Target, PTS EIIA type-4 domain-containing protein (Calditrichota): MMRLGVVICHGKLAFELLHTVERLMGRFENLLAFSNDGVAPQTLFEQVVEAIRSRKATELLILVDLRGGNCWRIGKMLEREFEKAHVVSGVNVPMVISFITKQEHLAFEELSRTVEQDGHRGILLE

Starting binder, a nanobody, with both chains numbered sequentially as shown: DVQLQESGGGLVQAGGSLRLSCAASGSSGGNLLAGWWRQAPGKEREFVARILGDYTTALADSVKGRFTISIDSAENTLALQMNRLKPEDTAVYYCFAFLDDFYWGQGTQVTVSS

Structure prediction before any mutation:
């Protein structure tokens, strides 16, 4: 079953998150980045759906920046469009790394919870 | 604490081959990810290759078709086979591993003469 991580953020954030991880760990084919800059919400939604369907993905972990924001709303629309999809907000580098390293080994529901947990574990007051 | 030790570097003629190895020691078993970076003089460190716990691999575009990354299960070591070496492959090569954070070694010099 094909799994896909879909990062949707304001500005260039999604692209820079993937770029940073690629510089550390190399390219991963199961990650996509999108931005809402200069794109109407319905158009962005359709672009994301087409990218997901062209890759024949059936399980989607959708990582967004601001909870309740425009990218989050696209994420919620995607949850309604696809049977197995979850949205996690507050995306950070630990979350992306967690998806990459664990997506082959965990059931989808456990993966979704683990990525959220690893995002929290990556934030420490030193 | 995890310690990584690279070996197998050296001087080789262009078109030649080298095999790098990386041994891990310390408290942790099992890596989620292991791989290689390199840094040429005066350049930024760059990704070379990585392997995941499920043995899936990725290589930088600049080394695809020439380099192969593997795990030697008998020795429990990470290996980088480097074929058809070019002068631009000259760099210090670092192995890395990711468990709960990144760990990397001290590096091994690879020099490819023209």
């Amino acid at each position: 079953m094909m799994r896909l991580g879909v990062v949707i953020c304001h500005g260039k954030l999604a692209f820079e998150l993937l770029h940073t991880v690629e510089r550390l760990m190399g390219r991963f084919e199961n990650l996509l980045a999108f931005s809402n800059d200069g794109v109407a919400p319905q158009t962005l939604f359709e672009q994301v759906v087409e990218a997901i369907r062209s890759r024949k993905a059936t399980e989607l972990l959708i990582l967004v920046d601001l909870r309740g924001g425009n990218c989050w709303r696209i994420g919620k629309m995607l949850e309604r469009e696809f049977e197995k999809a979850h949205v996690v907000s507050g995306v950070n580098v630990p979350m992306v790394i967690s998806f990459i390293t664990k997506q082959e080994h965990l059931a989808f529901e456990e993966l979704s919870r683990t990525v959220e947990q690893d995002g929290h574990r990556g934030i420490l007051l030193e | 604490d995890v310690q990584l030790q690279e070996s197998g570097g050296g001087l080789v003629q262009a078109g030649g081959s080298l095999r790098l190895s990386c041994a891990a020691s310390g408290s942790s078993g099992g890596n989620l990810l292991a791989g290689w970076w390199r840094q040429a003089p005066g350049k930024e460190r760059e990704f070379v290759a990585r392997i995941l716990g499920d043995y899936t691999t990725a290589l930088a575009d600049s080394v695809k078709g020439r380099f192969t990354i593997s795990i030697d299960s008998a020795e429990n070591t990470l290996a980088l086979q480097m074929n058809r070496l070019k002068p631009e492959d000259t760099a210090v090569y670092y192995c890395f591993a990711f468990l709960d954070d990144f760990y990397w070694g001290q590096g091994t010099q690879v020099t490819v003469s023209s």

Structures and binding outcomes alike are computed, not measured: each verdict below is a prediction that rests on a modelled interface.

## Trial 1: F102Y

The starting design is the first template. Its Phe102, in CDR3, rests against the target's Met25. The change adds a hydroxyl to the ring and keeps the rest.

The F102Y variant shows much poorer predicted binding, so the template stays as it is. The model gives no pose reliable enough to read the new contacts. A plausible reason is that a polar hydroxyl sits badly where the old ring met a greasy methionine.

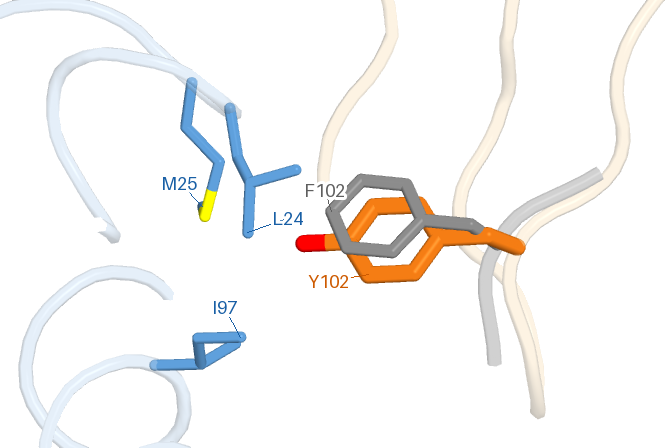
F102Y laid onto the earlier design's pose, with the old side chain in gray, the new one in orange and the target's Leu24, Met25 and Ile97 in blue. Each close-up shows one of several predicted models, with close polar atoms joined by dashes; some don't hold up in repeat predictions, and the text doesn't count them.

## Trial 2: L32D/L99G

Leu32, in CDR1, lies against the target's Thr101 and Lys102. Leu99, in CDR3, has no steady contact with the target. One change brings in a negative charge, and the other removes a side chain altogether.

Modelled change L32D/L99G; predicted affinity: down, by a wide margin. The template is kept. Again the pose is too uncertain to show what either new residue does. An aspartate near Lys102 is reasonable chemistry on paper, so the contacts do not explain the loss, and the pair cannot be split into separate effects.

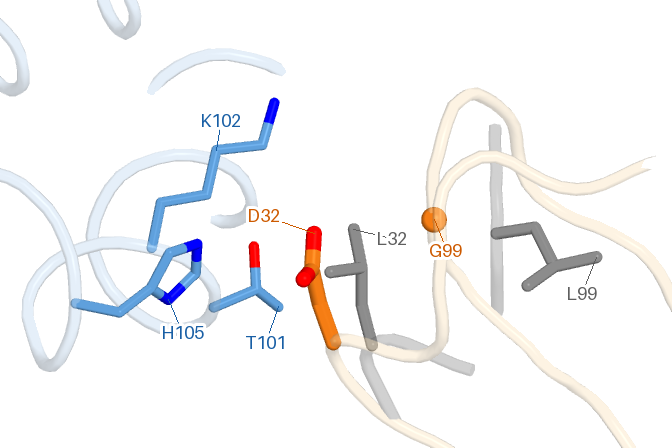
L32D and L99G, with the target's Thr101, Lys102 and His105.

## Trial 3: A34S/D54S/F98Y

Three residues change. Ala34, in CDR1, makes no steady contact. Asp54, in CDR2, sits against the target's Glu104, negative beside negative. Phe98, in CDR3, covers Ile97 and Thr101.

Let's talk about A34S/D54S/F98Y: it is predicted to help binding to the target, and it becomes the new template. Ser34 and Ser54 make no steady contact, while Tyr98 stays on Ile97 but leaves Thr101. Phe102 picks up Leu24, and Leu32 lets go of Thr101. Relief of the repulsion between Asp54 and Glu104 is a likely contributor, though the three changes came together and none can be credited alone.

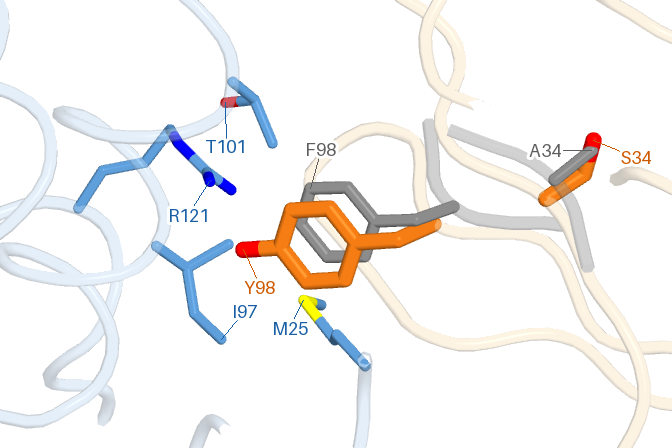
F98Y and A34S, with the target's Met25, Ile97, Thr101 and Arg121.

## Trial 4: L33A

Leu33, in CDR1, reaches the target's Met25 and Thr101. The change cuts it back to a single methyl group.

When L33A is modelled, the complex with the target is predicted to be stabilized, and the change is carried forward. Ala33 only grazes Met25 and Thr101. Around it, Leu32 now lies on Thr101 and Lys102, and Leu52 reaches Ile100, while Trp37 gives up its packing on Leu24 and Arg50 its packing on Phe28. Less bulk at position 33 may let its neighbours settle closer to the helix that holds Ile100 and Thr101.

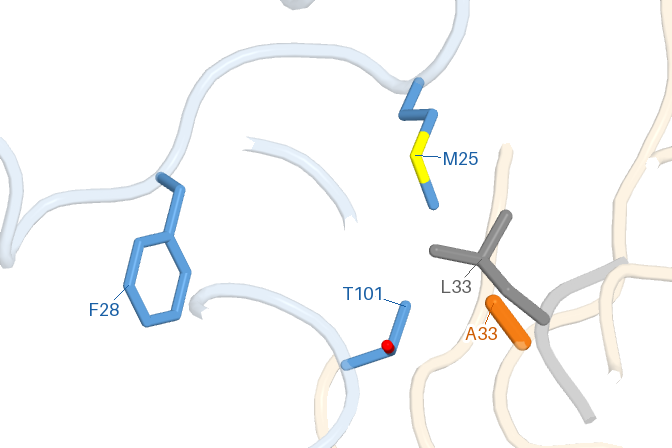
L33A, with the target's Met25, Phe28 and Thr101.

## Trial 5: L32T/D100Y

Leu32 covers the target's Thr101 and Lys102. Asp100, in CDR3, has no steady contact. The changes put a small polar residue at the first position and a large aromatic one at the second.

The L32T/D100Y variant shows poorer predicted binding, and the template stands. Thr32 keeps both neighbours and adds a hydrogen bond to Thr101, and Tyr100 lies along Arg121. Trp37 also regains Leu24, but Leu52 loses Phe28 and Phe102 loses Leu24. On contacts alone this looks like a fair trade, so they do not explain the drop.

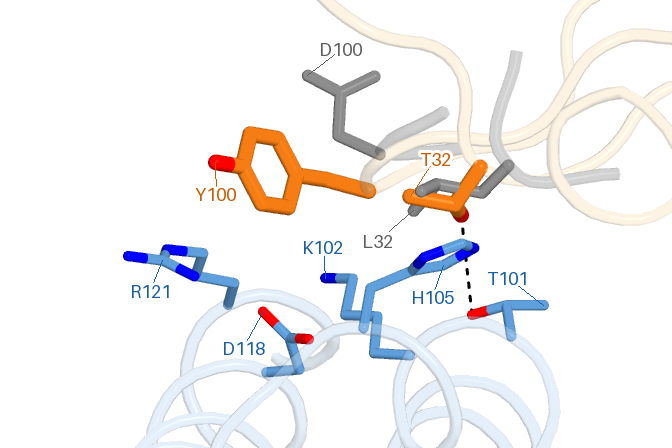
L32T and D100Y, with the target's Thr101, Lys102, His105, Asp118 and Arg121.

## Trial 6: L32Y/L52F/Y98E

Leu32 again covers the target's Thr101 and Lys102. Leu52, in CDR2, touches Phe28 and Ile100, and Tyr98 touches Ile97 and Thr101. Two positions gain aromatic bulk, and the third swaps an aromatic ring for a negative charge.

Modelled change L32Y/L52F/Y98E; predicted affinity: down, and far down. The template does not move. No trustworthy pose comes out, so the new contacts are unknown. A charged glutamate in place of a ring on Ile97 is a likely liability, but the larger residues at 32 and 52 may share the blame.

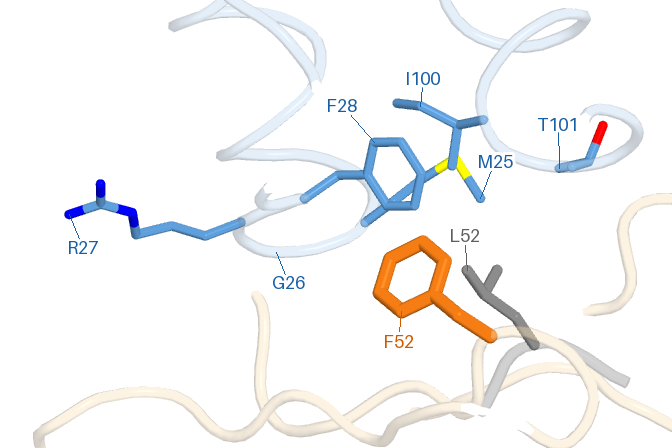
L52F laid onto the earlier design's pose, with the target's Met25, Gly26, Arg27, Phe28, Ile100 and Thr101.

## Trial 7: F96Y

Phe96, at the start of CDR3, makes only slight contact with the target's Leu24. The change adds one hydroxyl.

Let's talk about F96Y: it is predicted to hurt binding to the target, so the template is unchanged. Tyr96 does gain contact, lying on Leu24 and hydrogen-bonding to that residue's backbone, while Leu52 loses Phe28. The local gains do not explain the poorer result. They are a reminder that an extra hydrogen bond in a model is not always a net benefit.

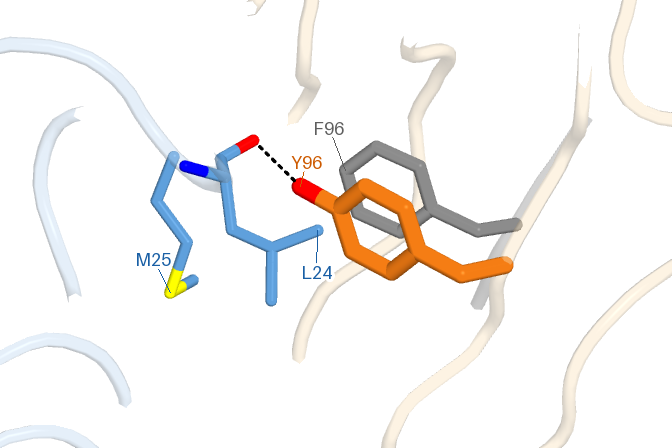
F96Y, with the target's Leu24 and Met25.

## Trial 8: G53S/Y55G

Both positions are in CDR2. Gly53 has no steady contact, and Tyr55 just brushes the target's Glu104. The changes give the first a small hydroxyl and strip the second of its side chain.

When G53S/Y55G is modelled, the complex with the target is predicted to be stabilized, and the pair joins the template. Ser53 hydrogen-bonds to His105, Gly55 touches nothing, and the neighbouring Ser54 now packs against Glu104 and hydrogen-bonds to it. Leu52 loses Phe28. Small hydroxyl side chains probably suit this polar patch, though the two changes are not separated.

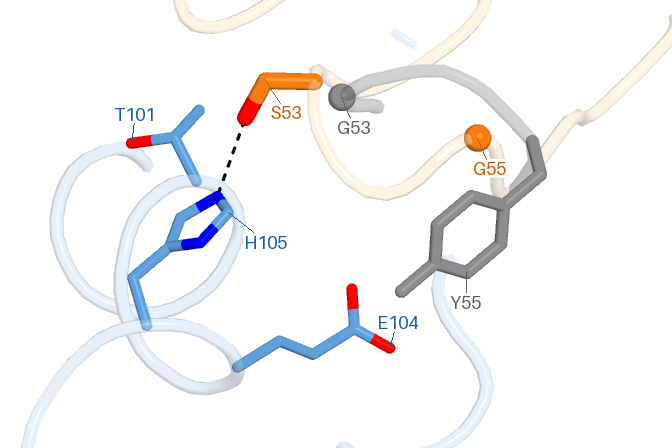
G53S and Y55G, with the target's Thr101, Glu104 and His105.

## Trial 9: R50K/S54P

Arg50, in CDR2, hydrogen-bonds to the backbone of the target's Met25 and Arg27 and lies against Met25. Ser54 holds Glu104 through a hydrogen bond and packing. Lysine keeps the positive charge at 50, and proline removes the hydroxyl at 54.

The R50K/S54P variant shows far poorer predicted binding, and the template is retained. The pose cannot be trusted, so the replacement contacts are unreadable. Lysine has fewer hydrogen-bonding groups than arginine, and proline's side chain has none, so either change could weaken this region.

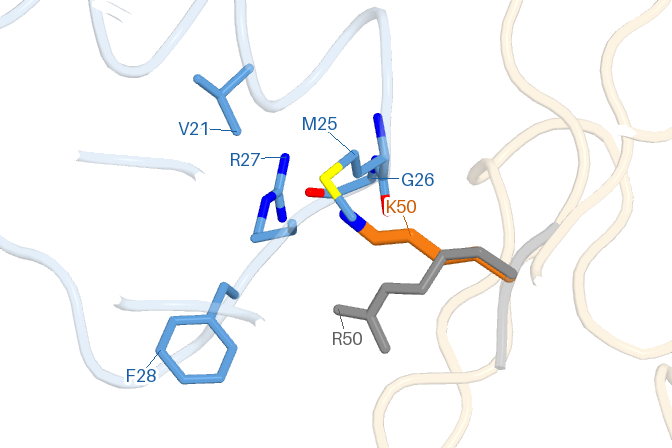
R50K laid onto the earlier design's pose, with the target's Val21, Met25, Gly26, Arg27 and Phe28.

## Trial 10: L32D/D101Q

Leu32 now rests on the target's Thr101 alone. Asp101, in CDR3, has no steady contact. A negative charge arrives at 32, and one leaves at 101.

Modelled change L32D/D101Q; predicted affinity: up. This becomes the template. Asp32 stays on Thr101 and forms a salt bridge with Lys102, while Gln101 makes no steady contact. Leu52 gains Thr101, Ser53 loses its hydrogen bond to His105, and Asp100 comes near Asp118, a like charge. The attraction between Asp32 and Lys102 is the likeliest benefit, with any part played by D101Q unresolved.

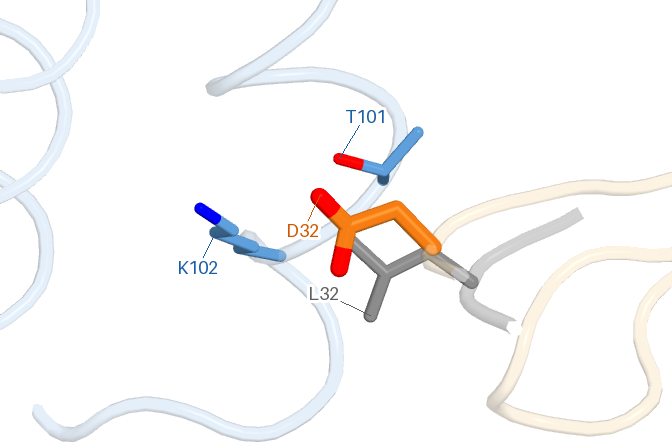
L32D, with the target's Thr101 and Lys102.

## Trial 11: F96H/Y98N

Phe96 grazes the target's Leu24, and Tyr98 packs against Ile97. Both aromatic residues become more polar, and the second also loses its ring.

Let's talk about F96H/Y98N: it is predicted to hurt binding to the target badly, and the template holds. His96 has no steady contact, and Asn98 makes only light contact with Ile97 and Thr101. Ala33 gains Thr101 and Trp37 gains Leu24, but Phe102 loses Leu24. A small polar side chain is probably a poor substitute for a ring against Ile97, though His96 may add to the loss.

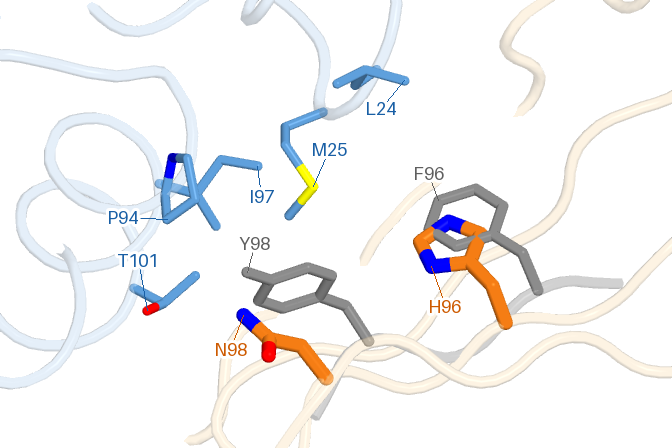
Y98N and F96H, with the target's Leu24, Met25, Pro94, Ile97 and Thr101.

## Trial 12: L52V/S54A/F102E

Leu52 lies on the target's Thr101. Ser54 hydrogen-bonds to Glu104 and packs against Glu104 and His105. Phe102 covers Leu24, Met25 and Ile97. The changes shorten the first, remove the hydroxyl of the second and replace the third's ring with a charge.

When L52V/S54A/F102E is modelled, the complex with the target is predicted to be strongly destabilized. The template carries on unchanged. Val52 keeps Thr101, and Ala54 keeps its packing without the hydrogen bond. Glu102 has only a faint touch on Leu24, and the salt bridge between the binder's Glu44 and the target's Arg23 is gone. A charge in the greasy spot held by Phe102 is the likeliest problem, but the trial does not isolate it.

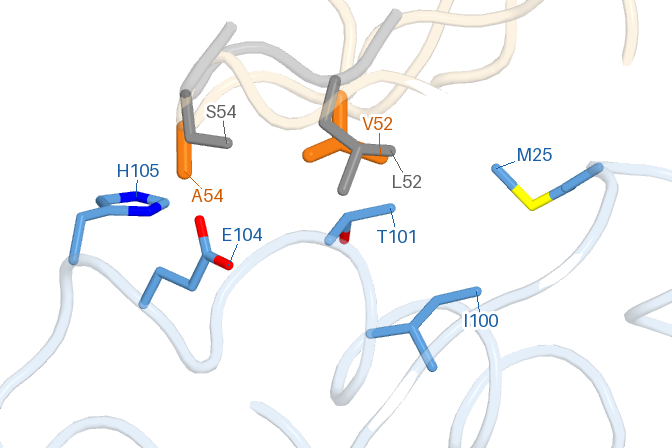
S54A and L52V, with the target's Met25, Ile100, Thr101, Glu104 and His105.

## Trial 13: S54Q

Ser54 hydrogen-bonds to the target's Glu104 and packs against Glu104 and His105. Glutamine is longer but still polar and uncharged.

The S54Q variant shows essentially unchanged predicted binding, so the template remains. Gln54 keeps both the hydrogen bond and the packing on Glu104, and gives up His105. Keeping a neutral polar group beside Glu104 probably matters more here than its exact length.

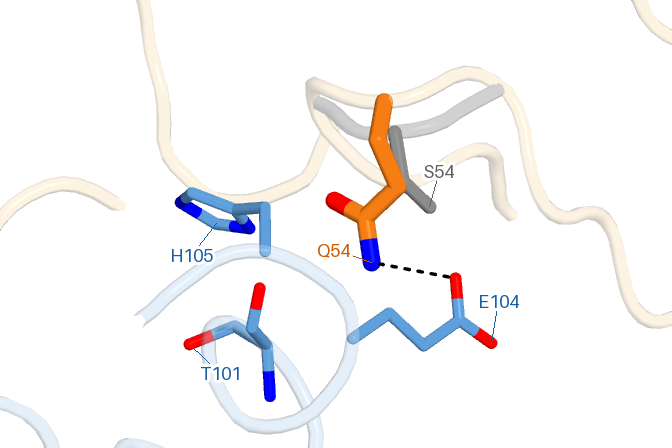
S54Q, with the target's Thr101, Glu104 and His105.

## Trial 14: F96Y/Y98G

Phe96 makes slight contact with the target's Leu24, and Tyr98 packs against Ile97. The first gains a hydroxyl, and the second loses its whole side chain.

Modelled change F96Y/Y98G; predicted affinity: down, by a large step. The template is kept. Tyr96 makes only light contact with Leu24 and Met25, and Gly98 makes none. Asp32 gains packing on Lys102 and Trp37 on Leu24, while Phe102 loses Leu24. Glycine has nothing to cover Ile97 with, which probably accounts for part of the loss; F96Y was also unfavorable alone, on an earlier template.

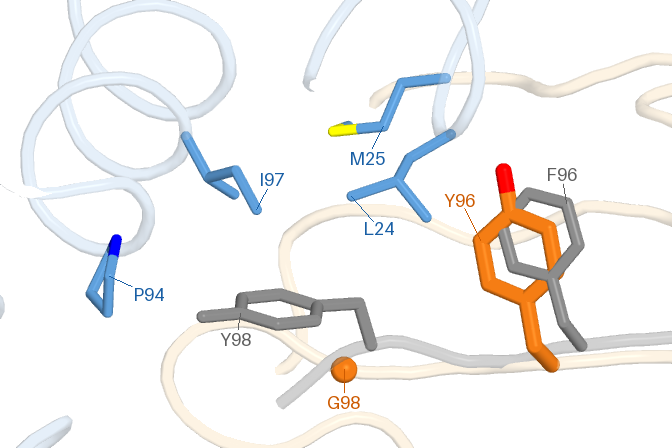
F96Y and Y98G, with the target's Leu24, Met25, Pro94 and Ile97.

## Trial 15: A58G/D100G

Ala58, at the end of CDR2, grazes the target's Met25 and Arg27. Asp100 sits near Asp118, negative facing negative. Both become glycine.

Let's talk about A58G/D100G: it is not predicted to change binding to the target, and the template stays put. Neither glycine makes steady contact, while Arg50 gains Phe28. The nearby like charges may cost little, or a small gain at one position may hide a small loss at the other.

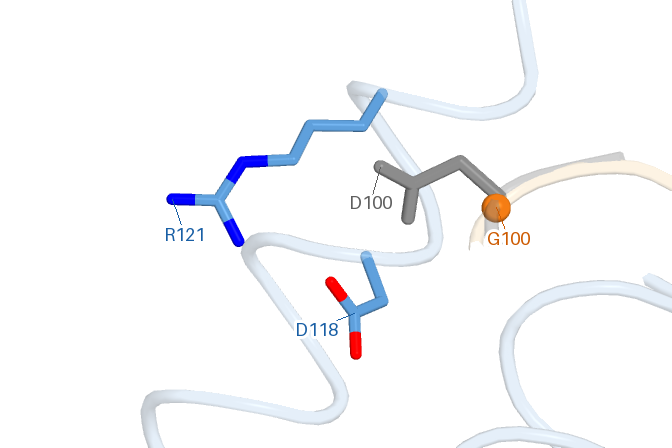
D100G, with the target's Asp118 and Arg121.

## Trial 16: R50V/T56K/Y98L

Arg50 hydrogen-bonds to the backbone of the target's Met25 and Arg27 and packs on Met25. Thr56, in CDR2, hydrogen-bonds to Glu104, and Tyr98 covers Ile97. The changes bring in valine, lysine and leucine.

When R50V/T56K/Y98L is modelled, the complex with the target is predicted to be severely destabilized, and the template is untouched. No dependable pose shows the new contacts. Valine cannot replace arginine's side-chain hydrogen bonds, a likely cause, but the other two changes may contribute.

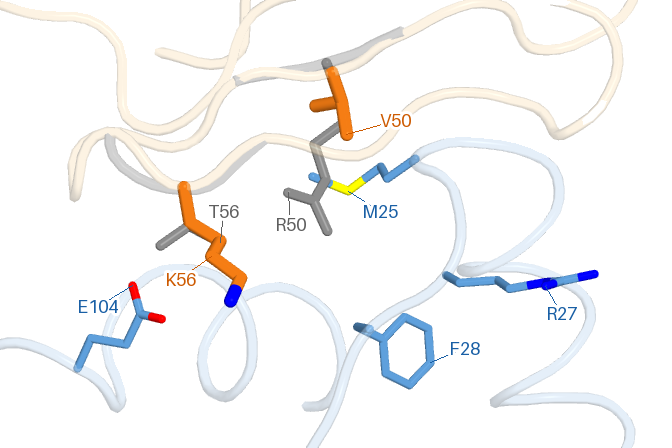
R50V and T56K laid onto the earlier design's pose, with the target's Met25, Arg27, Phe28 and Glu104.

## Trial 17: R50F

Arg50 is changed alone, from the same hydrogen bonds to the backbone of the target's Met25 and Arg27. Phenylalanine offers a ring and no polar group.

The R50F variant shows much poorer predicted binding, and the template stays. Phe50 packs on Met25 and Phe28, and Trp37 and Phe47 both gain Leu24. Even with this added greasy contact the result falls, which suggests that the lost hydrogen bonds matter more.

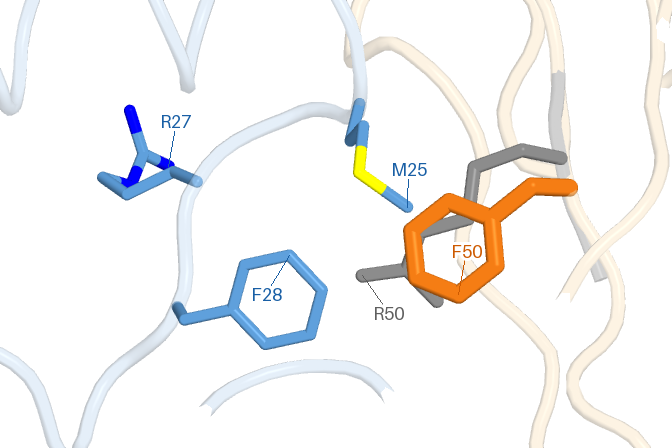
R50F, with the target's Met25, Arg27 and Phe28.

## The final template

The best design overall is the one set in trial 10. It carries L32D, L33A, A34S, G53S, D54S, Y55G, F98Y and D101Q, and its predicted binding is far better than the start's.

Final binder: DVQLQESGGGLVQAGGSLRLSCAASGSSGGNDASGWWRQAPGKEREFVARILSSGTTALADSVKGRFTISIDSAENTLALQMNRLKPEDTAVYYCFAYLDQFYWGQGTQVTVSS

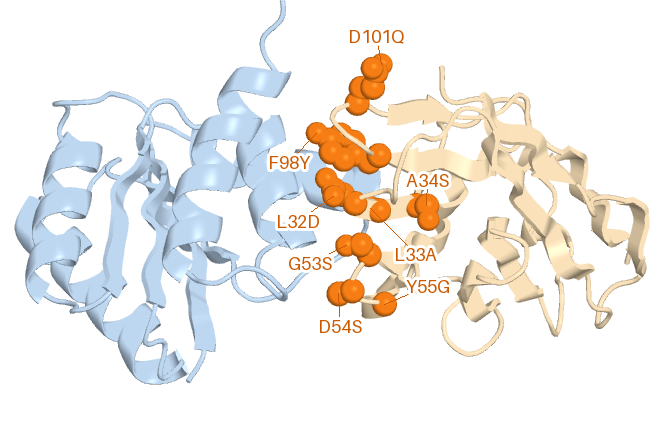
The whole final complex, with the target in pale blue, the binder in pale orange and the side chains that differ from the start as orange spheres.

## What this target wants from a binder

The predictions favor arginine at position 50, where its side chain hydrogen-bonds to the backbone of the target's Met25 and Arg27. Phenylalanine alone fails there, and lysine and valine fail in combinations.

Position 102 wants a plain greasy ring over Leu24, Met25 and Ile97. Adding a hydroxyl is costly by itself, and a glutamate appears in another large loss. Position 98 seems to want an aromatic residue against Ile97: phenylalanine and tyrosine both appear in working designs, while glutamate, asparagine, glycine and leucine all appear in heavy losses, always alongside other changes. Phe96 is best left alone.

Near Glu104, position 54 suits a small or medium neutral polar side chain. Serine and glutamine are predicted to do equally well, and an aspartate there faces a like charge. At position 32, aspartate can pair with Lys102, but it appears in one loss as well as one gain, so its surroundings matter. At position 33, less bulk is better: alanine beats leucine in a clean single change.

Trp37, Glu44 and Asp61 also hold the final interface, through the backbone of Leu24, Arg23 and Arg27 respectively. None of them was varied, so their importance is inferred from contacts only. The main things to avoid are charge or added polarity in the greasy pocket around Met25 and Ile97, negative charge beside Glu104, and any trade of Arg50's hydrogen bonds for extra greasy surface.